# Replacing residues in a nanobody against an archaeal thioredoxin family protein

The binder covers a mostly helical surface of its target, a thioredoxin family protein from Archaea. Hydrophobic side chains lie there among charged ones, on helices and a short connecting loop.

Target sequence: MISKPTIHVLLKEEEKTCAKCCKTRNVIERLFTSIPEFQDKIEISYEDVYSEETIKQYGDLIPPVIIIEDRILTEGHVPIMKKLAIDLYNLIES

Starting nanobody: EVQLVESGGGLVQAGGSLRLSCVASGIILDDKINAWYRQPPGNERDWVATIWDDLTFYADSVKGRFTVSRDNAKNTLYLQMNSLEPEDTATYYCWDEEYDIWGQGTLVTVSS

Backbone model:
Amino acid sequence: MISKPTIHVLLKEEEKTCAKCCKTRNVIERLFTSIPEFQDKIEISYEDVYSEETIKQYGDLIPPVIIIEDRILTEGHVPIMKKLAIDLYNLIES
Amino acid sequence: EVQLVESGGGLVQAGGSLRLSCVASGIILDDKINAWYRQPPGNERDWVATIWDDLTFYADSVKGRFTVSRDNAKNTLYLQMNSLEPEDTATYYCWDEEYDIWGQGTLVTVSS
Repeated sequence: MISKPTIHVLLKEEEKTCAKCCKTRNVIERLFTSIPEFQDKIEISYEDVYSEETIKQYGDLIPPVIIIEDRILTEGHVPIMKKLAIDLYNLIES
Repeated sequence: EVQLVESGGGLVQAGGSLRLSCVASGIILDDKINAWYRQPPGNERDWVATIWDDLTFYADSVKGRFTVSRDNAKNTLYLQMNSLEPEDTATYYCWDEEYDIWGQGTLVTVSS
């Protein structure tokens, strides 16, 4: 059993061509800065949505994508920061 | 002209309680993200609690003992500290995320 849950953030490798990807990274960074408990208890993995590994594991998804464990939380939309905070808090409290 | 000012620190016996205040001027705290941090003597600044609108988050070391709150009418952030332990001895700072500003701090000393 891993000691920290991982969230997978699937973005385009060339983020400047994906405004929603840039905004998603900013939302996550701001959230983890504001609630440092998330830094201590959650691993973040930024992955290329179009890599062979990602497509093999998750299929063709529309970035940005946030995956908690093996469940897609959001796809194709910038996450709402407050809702993501609640989802992450529930993750570490479970 | 933006300023955060903490108050309410002092000397208290272990097991006691204190309430810290942080009055903001030049900015509105309202539904924003604010936090309390503390710096124990000779140590790094540690996160204590964050408040965001009606949401609150706490460091494991203070859960169940400390409560962060905000009075929007007074533009004031509070930290209620109960069941204080000597390990809570530190200078306590309030922080505003939007402007990334800190107060000057208020010293809390918990004696055994």

Residues are numbered sequentially along each chain, without an antibody numbering scheme. Nothing here is measured: all structures and effects on binding are computed predictions.

At the start, the binder's CDR2 loop meets target Ser34, Ile35, Met81, Lys82, Ile86 and Tyr89. CDR1 and CDR3 also touch Ser34, and CDR3 reaches Arg30. The framework lies against target residues 35 to 37 and faces Lys41 and Glu93. Each design modifies the best design so far.

## T50F and D54H

T50F and D54H on the binder send predicted binding far below that of the start. In CDR2, Thr50 hydrogen-bonds to the backbone of target Ser34, and Asp54 forms a salt bridge with target Lys82. The variant has no reliable pose, but losing both a hydroxyl and a negative charge plausibly hurts.

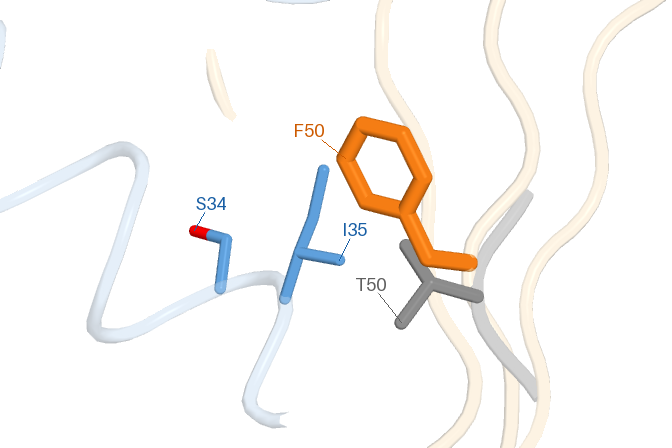
T50F beside target Ser34 and Ile35, with the old side chain gray, the new one orange and target residues blue. Only one of the repeated predictions is pictured each time, with dashes for its possible hydrogen bonds; the text follows the consensus of the predictions, so the two can differ.

## T50S and D53P

T50S with D53P probably makes a worse binder than the start. Serine keeps a hydroxyl, yet loses the hydrogen bond and only grazes target residues 34 to 36. Pro53 rests against target Lys82 without aspartate's salt bridge. Threonine's methyl may help position its hydroxyl, though proline could also disturb the loop.

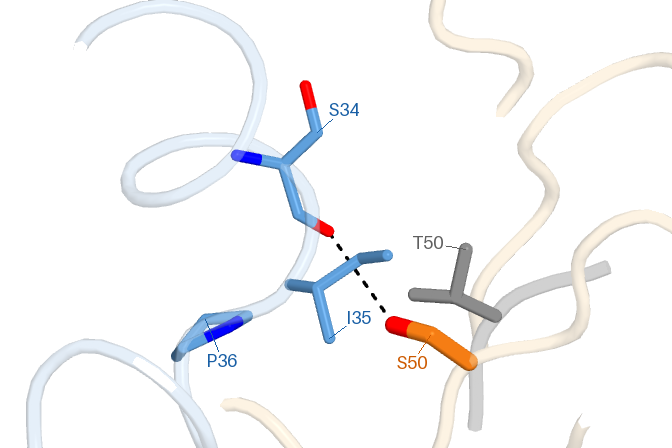
T50S near target Ser34, Ile35 and Pro36.

## N34L and D100N

The binder bearing N34L and D100N is predicted to stick better than the start, and both replacements carry forward. Neither position, in CDR1 and CDR3 respectively, touches the target steadily before or after. Binder Asp53 gains packing against target Lys82, but any benefit looks indirect.

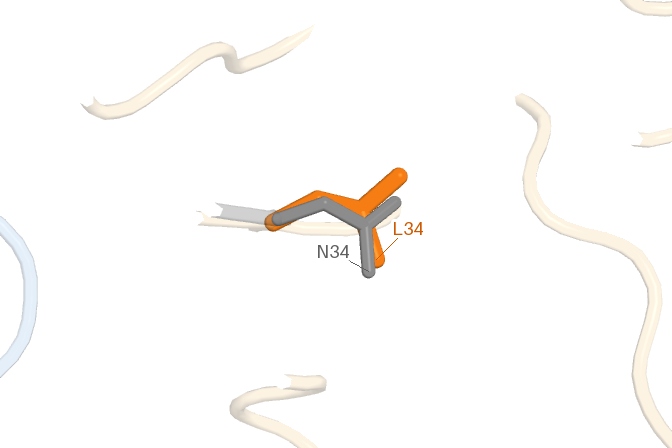
N34L, with no target residue close enough to draw.

## L55F and E97I

With L55F and E97I, predicted binding falls far below the best design so far. Binder Leu55 normally lies against target Lys82 and Ile86, while Glu97 in CDR3 pairs with target Arg30. No dependable pose emerges. Isoleucine cannot form that salt bridge, and phenylalanine may fit poorly.

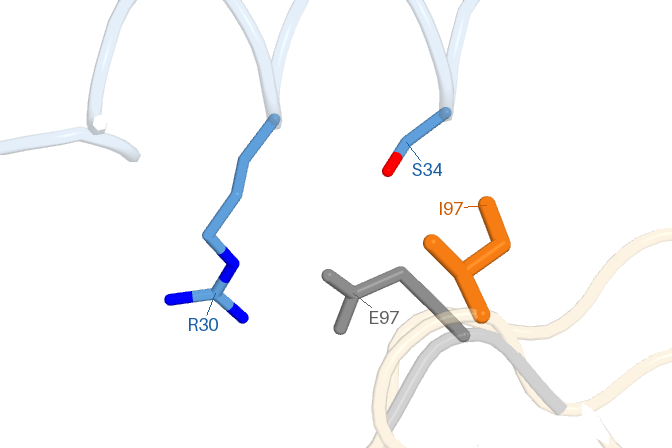
E97I laid onto the earlier pose, near target Arg30 and Ser34.

## K32R and W52L

K32R with W52L probably gives a better binder, and this becomes the best design so far. Binder position 32 makes no steady contact as either residue. Leu52 packs against target Met81 and Lys82, as tryptophan does. The smaller side chain may settle more easily, but the contacts cannot assign the credit.

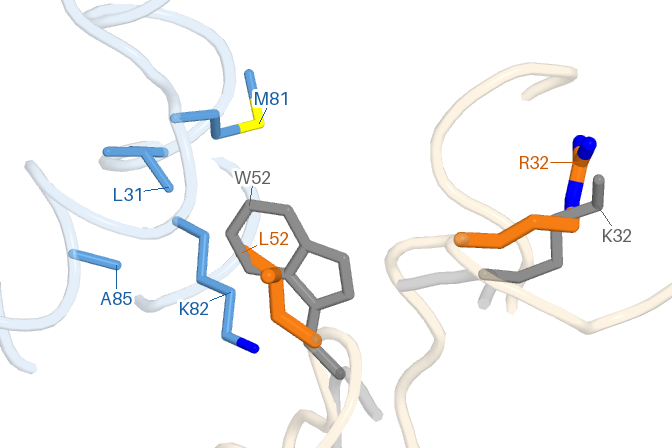
W52L and K32R, with target Leu31, Met81, Lys82 and Ala85.

## L52W and E97Y

The binder carrying L52W and E97Y is expected to hold far more weakly than the best design so far. Trp52 keeps the same partners. Tyr97 lies against target Arg30 and Thr33 without a salt bridge, and binder Glu98 pairs with Arg30 instead. Binder Asp54 also loses target Lys82, so both displaced charge pairs may matter.

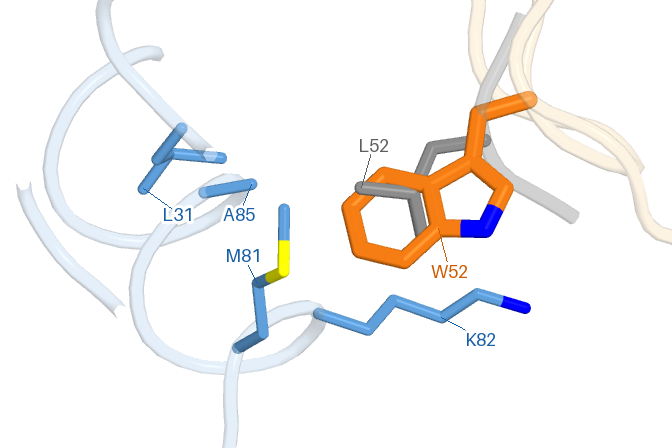
L52W among target Leu31, Met81, Lys82 and Ala85.

## L52Y and F57K

L52Y and F57K bring predicted binding down sharply, leaving no trustworthy pose. In the best design so far, Leu52 meets target Met81 and Lys82, and Phe57 covers target Ile35, Phe38 and Tyr89. A charged lysine is probably ill suited to that hydrophobic patch.

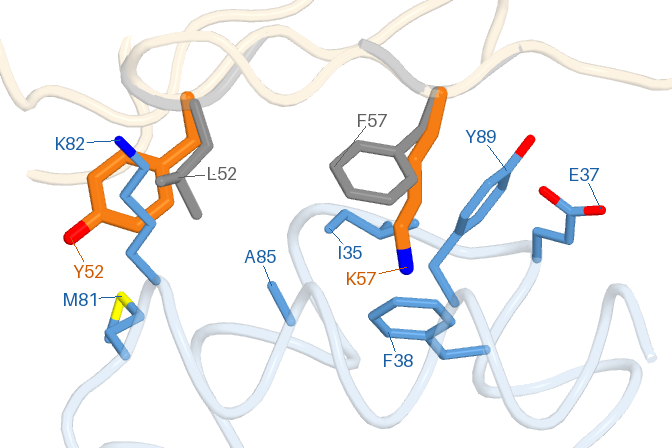
F57K and L52Y laid onto the earlier pose, near target Ile35, Phe38, Met81 and Tyr89.

## L55V and F57P

L55V with F57P is probably a far worse binder. Val55 keeps target Ile86 but trades Lys82 for Tyr89, and Pro57 no longer reaches target Phe38. Binder Leu52 and Asp54 lose Met81 and Lys82 respectively. Smaller side chains and proline's constrained backbone may unsettle CDR2.

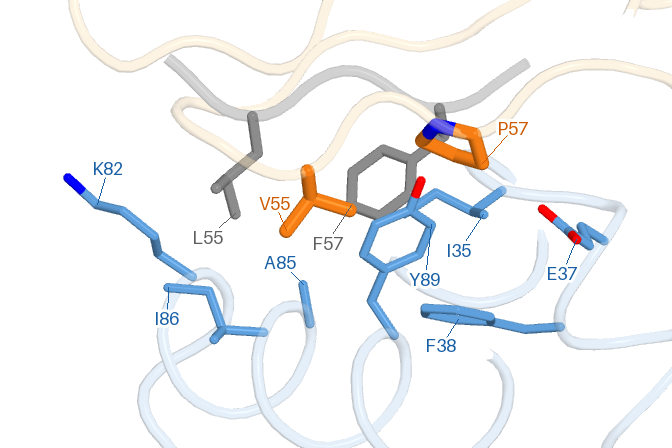
F57P and L55V near target Ile35, Phe38, Ile86 and Tyr89.

## D54N and L55F

The binder bearing D54N and L55F is predicted to stick less well than the best design so far. Asn54, similar in shape to aspartate but neutral, loses the salt bridge to target Lys82. Phe55 keeps Ile86 but also leaves Lys82. Both changes may loosen the hold on that lysine.

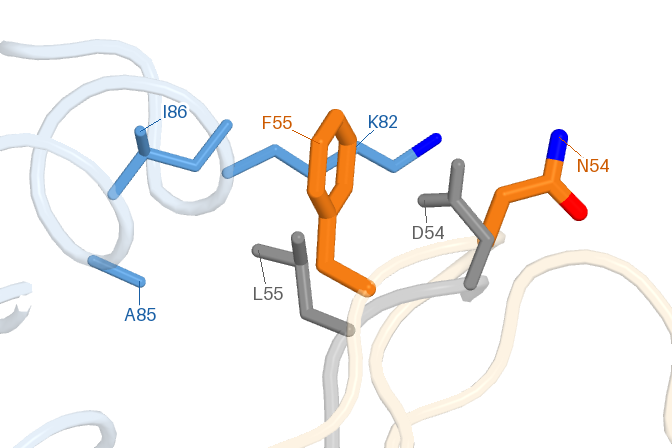
L55F and D54N near target Lys82, Ala85 and Ile86.

## L52Y and D53Q

L52Y and D53Q leave predicted binding about level, and neither is kept. Tyr52 adds packing against target Leu31 and Ala85 and a hydrogen bond to the Lys82 backbone, while Gln53 still rests against Lys82. Extra contacts need not bring a gain. Tyrosine's tolerance here suggests that F57K drives the earlier loss.

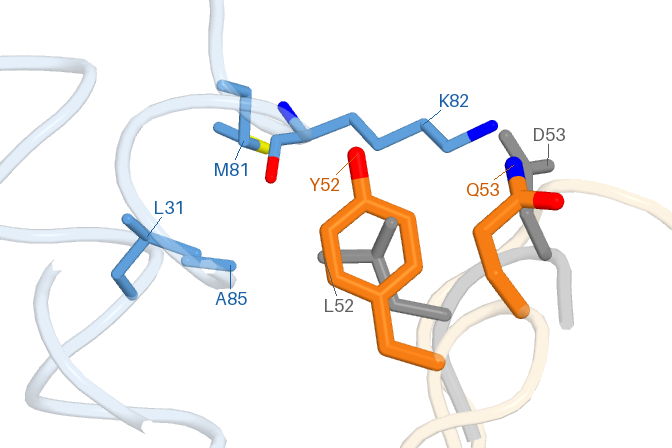
L52Y and D53Q with target Leu31, Met81, Lys82 and Ala85.

## D53S and L55Y

D53S with L55Y likely makes a weaker binder. Ser53 only brushes target Lys82, and Tyr55 keeps Ile86 but exchanges Lys82 for Tyr89. Binder Asp31 takes over the Lys82 salt bridge from Asp54, apparently without making up for CDR2's lost contacts.

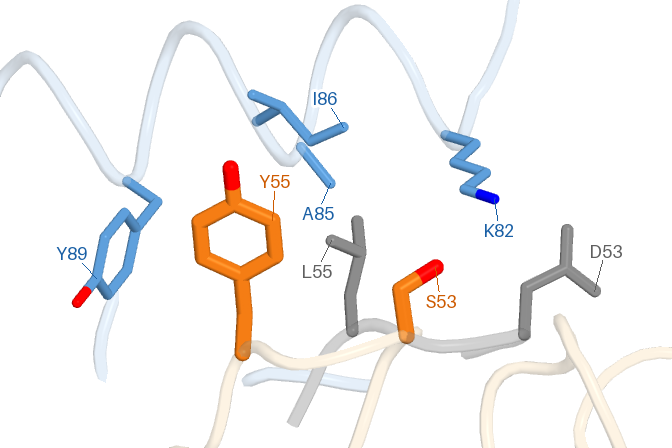
L55Y and D53S near target Lys82, Ile86 and Tyr89.

## F57L and E97M

The binder with F57L and E97M is predicted to attach far less well, and its pose is uncertain. The pair removes both the ring covering target Ile35, Phe38 and Tyr89 and the charge facing Arg30. Either loss could be responsible.

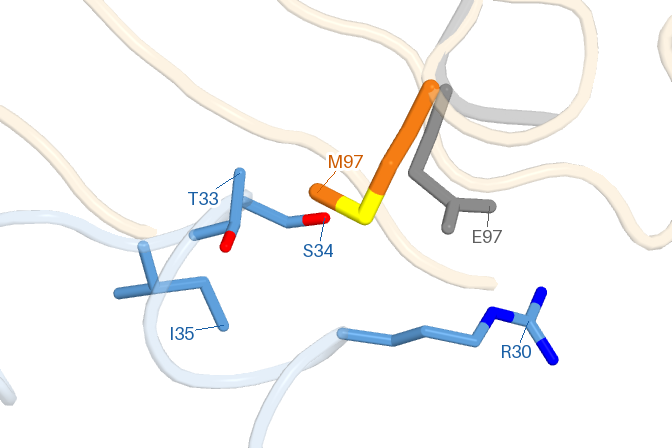
E97M laid onto the earlier pose, near target Arg30, Thr33, Ser34 and Ile35.

## I33V and E97D

I33V and E97D lower predicted binding. In CDR1, Ile33 packs against target Ser34 and Met81, which the shorter valine scarcely reaches. Asp97 keeps the Arg30 salt bridge and adds a hydrogen bond to Ser34. Preserving the charge is not enough in this pair, perhaps because packing thins.

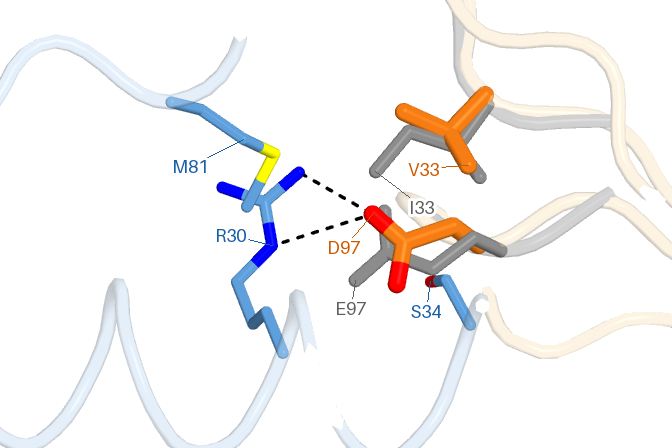
E97D and I33V near target Arg30, Ser34 and Met81.

## L52M and F57M

L52M with F57M probably gives a worse binder. Both methionines keep their predecessors' target partners, so the contacts do not explain the decline. Flexible chains may pay more to become ordered than leucine or a rigid ring does.

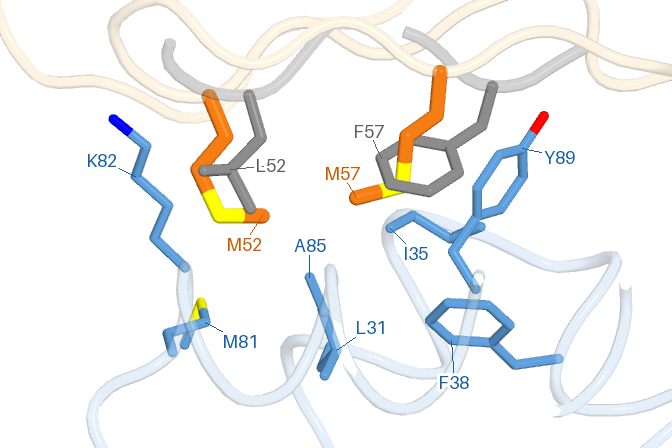
F57M and L52M with target Ile35, Phe38, Met81, Lys82 and Tyr89.

## L52N and Y58F

The binder bearing L52N and Y58F is expected to stick far less well, with no convincing pose. Its Tyr58 only skims target Glu37 beforehand. That makes the small, polar Asn52 the likelier cause, since it replaces hydrophobic packing against target Met81 and Lys82.

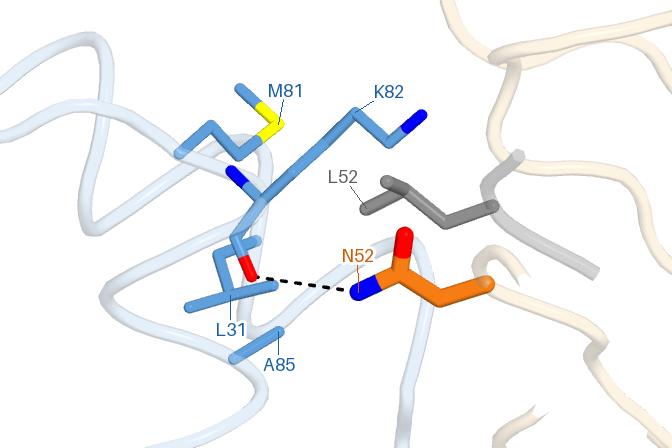
L52N near target Leu31, Met81, Lys82 and Ala85.

## I33M and D54G

I33M and D54G reduce predicted binding. Met33 preserves the packing against target Ser34 and Met81, whereas Gly54 has no side chain to pair with Lys82. The missing salt bridge is the more evident explanation, although glycine may also loosen the loop.

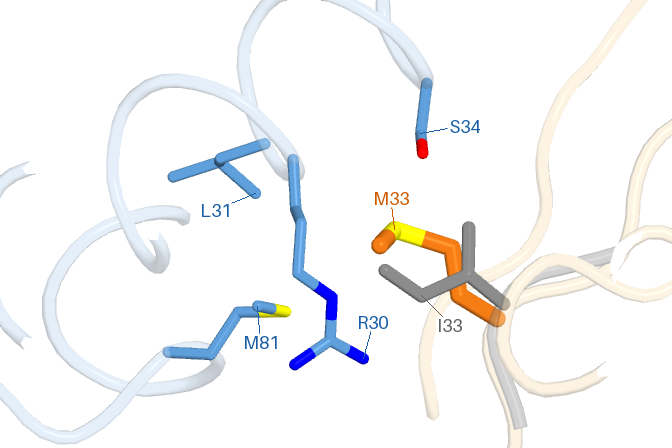
I33M beside target Arg30, Leu31, Ser34 and Met81.

## F57Y and E97T

F57Y with E97T is probably a far worse binder. The pose shifts, and Tyr57 keeps target Ile35 but loses Phe38 and Tyr89. Thr97 hydrogen-bonds to target Arg30 through backbone rather than forming a salt bridge. The lost charge, the added ring hydroxyl or both may displace the binder.

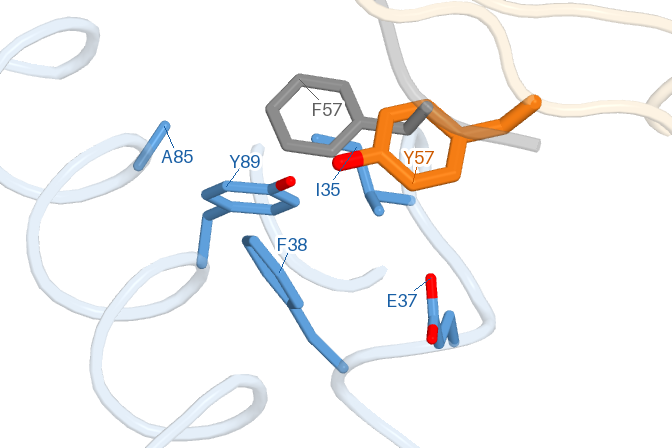
F57Y near target Ile35, Phe38 and Tyr89.

## D30E and D31G

The binder carrying D30E and D31G is predicted to stick better, so both replacements are kept. Neither CDR1 position contacts the target steadily, before or after. Binder Trp95 gains target Thr33, while Ile33 loses Ser34. Glycine may let the loop relax, but the contacts leave the gain unexplained.

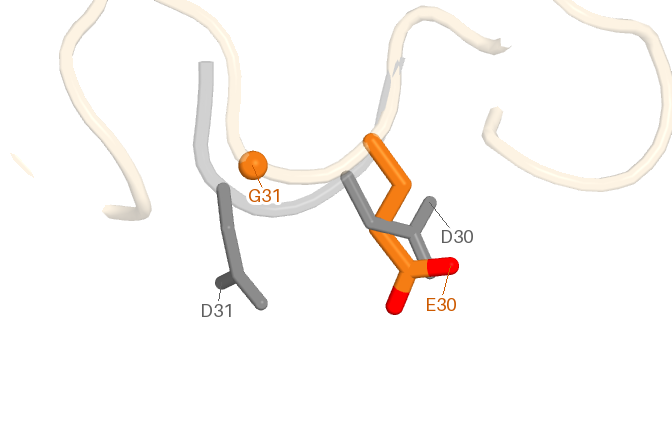
D30E and D31G, with no target residue near enough to draw.

## L52I and E97D

L52I and E97D put predicted binding far below the best design so far. Ile52 leaves target Met81 and Lys82 and only grazes Leu31, Ile35 and Ala85. Asp97 retains the Arg30 salt bridge and hydrogen-bonds to Ser34, but loses packing against Arg30. Isoleucine's branch near the backbone may fit badly, though aspartate could share the blame.

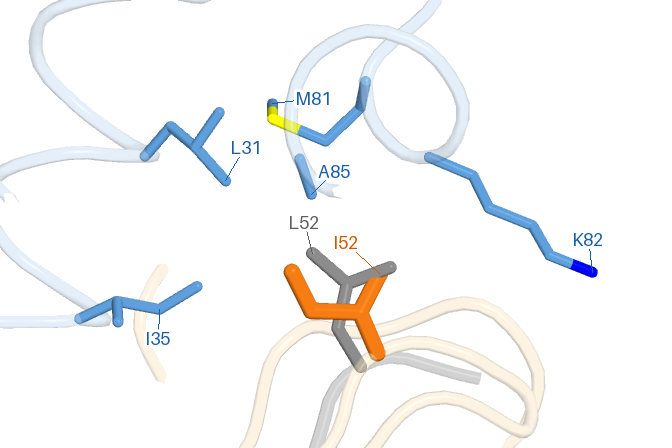
L52I among target Leu31, Ile35, Met81, Lys82 and Ala85.

## The best design overall

The best design combines D30E, D31G, K32R, N34L, W52L and D100N. It is predicted to bind far better than the start, with a confidently modelled interface. Of the replaced positions, only 52 contacts the target steadily.

Final nanobody: EVQLVESGGGLVQAGGSLRLSCVASGIILEGRILAWYRQPPGNERDWVATILDDLTFYADSVKGRFTVSRDNAKNTLYLQMNSLEPEDTATYYCWDEEYNIWGQGTLVTVSS

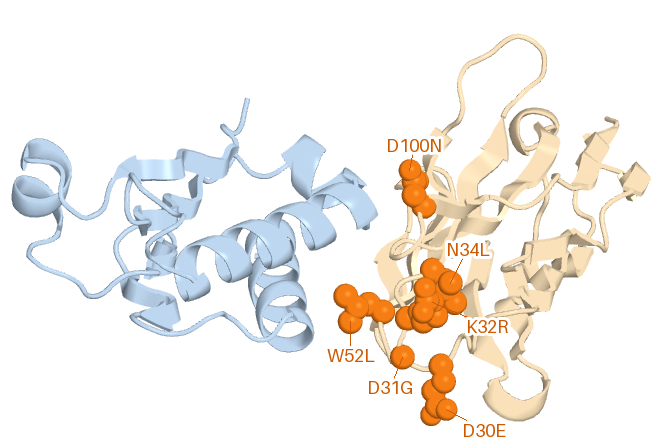
The final complex, with the target pale blue, the binder pale orange and side chains that differ from the start as orange spheres.

## What this target wants

The predictions favor a hydrophobic CDR2 supported by charge pairs, though paired replacements make each preference an inference. On the binder, keep Phe57 against target Ile35 and Tyr89, Leu55 against Lys82 and Ile86, and Thr50 bonded to the Ser34 backbone. Leucine suits position 52, against Met81 and Lys82, and tyrosine appears tolerable.

Acidic side chains are favored at binder positions 54 and 97, with Asp54 facing target Lys82 and Glu97 facing Arg30. Binder Trp47, Trp95, Asp60 and Lys63 complete the interface but are untested.

Avoid neutralizing those two acids, replacing Phe57, Leu55 or Thr50, or putting asparagine or isoleucine at 52. Look also at loop residues that make no steady target contact, since every predicted improvement here includes a replacement among them.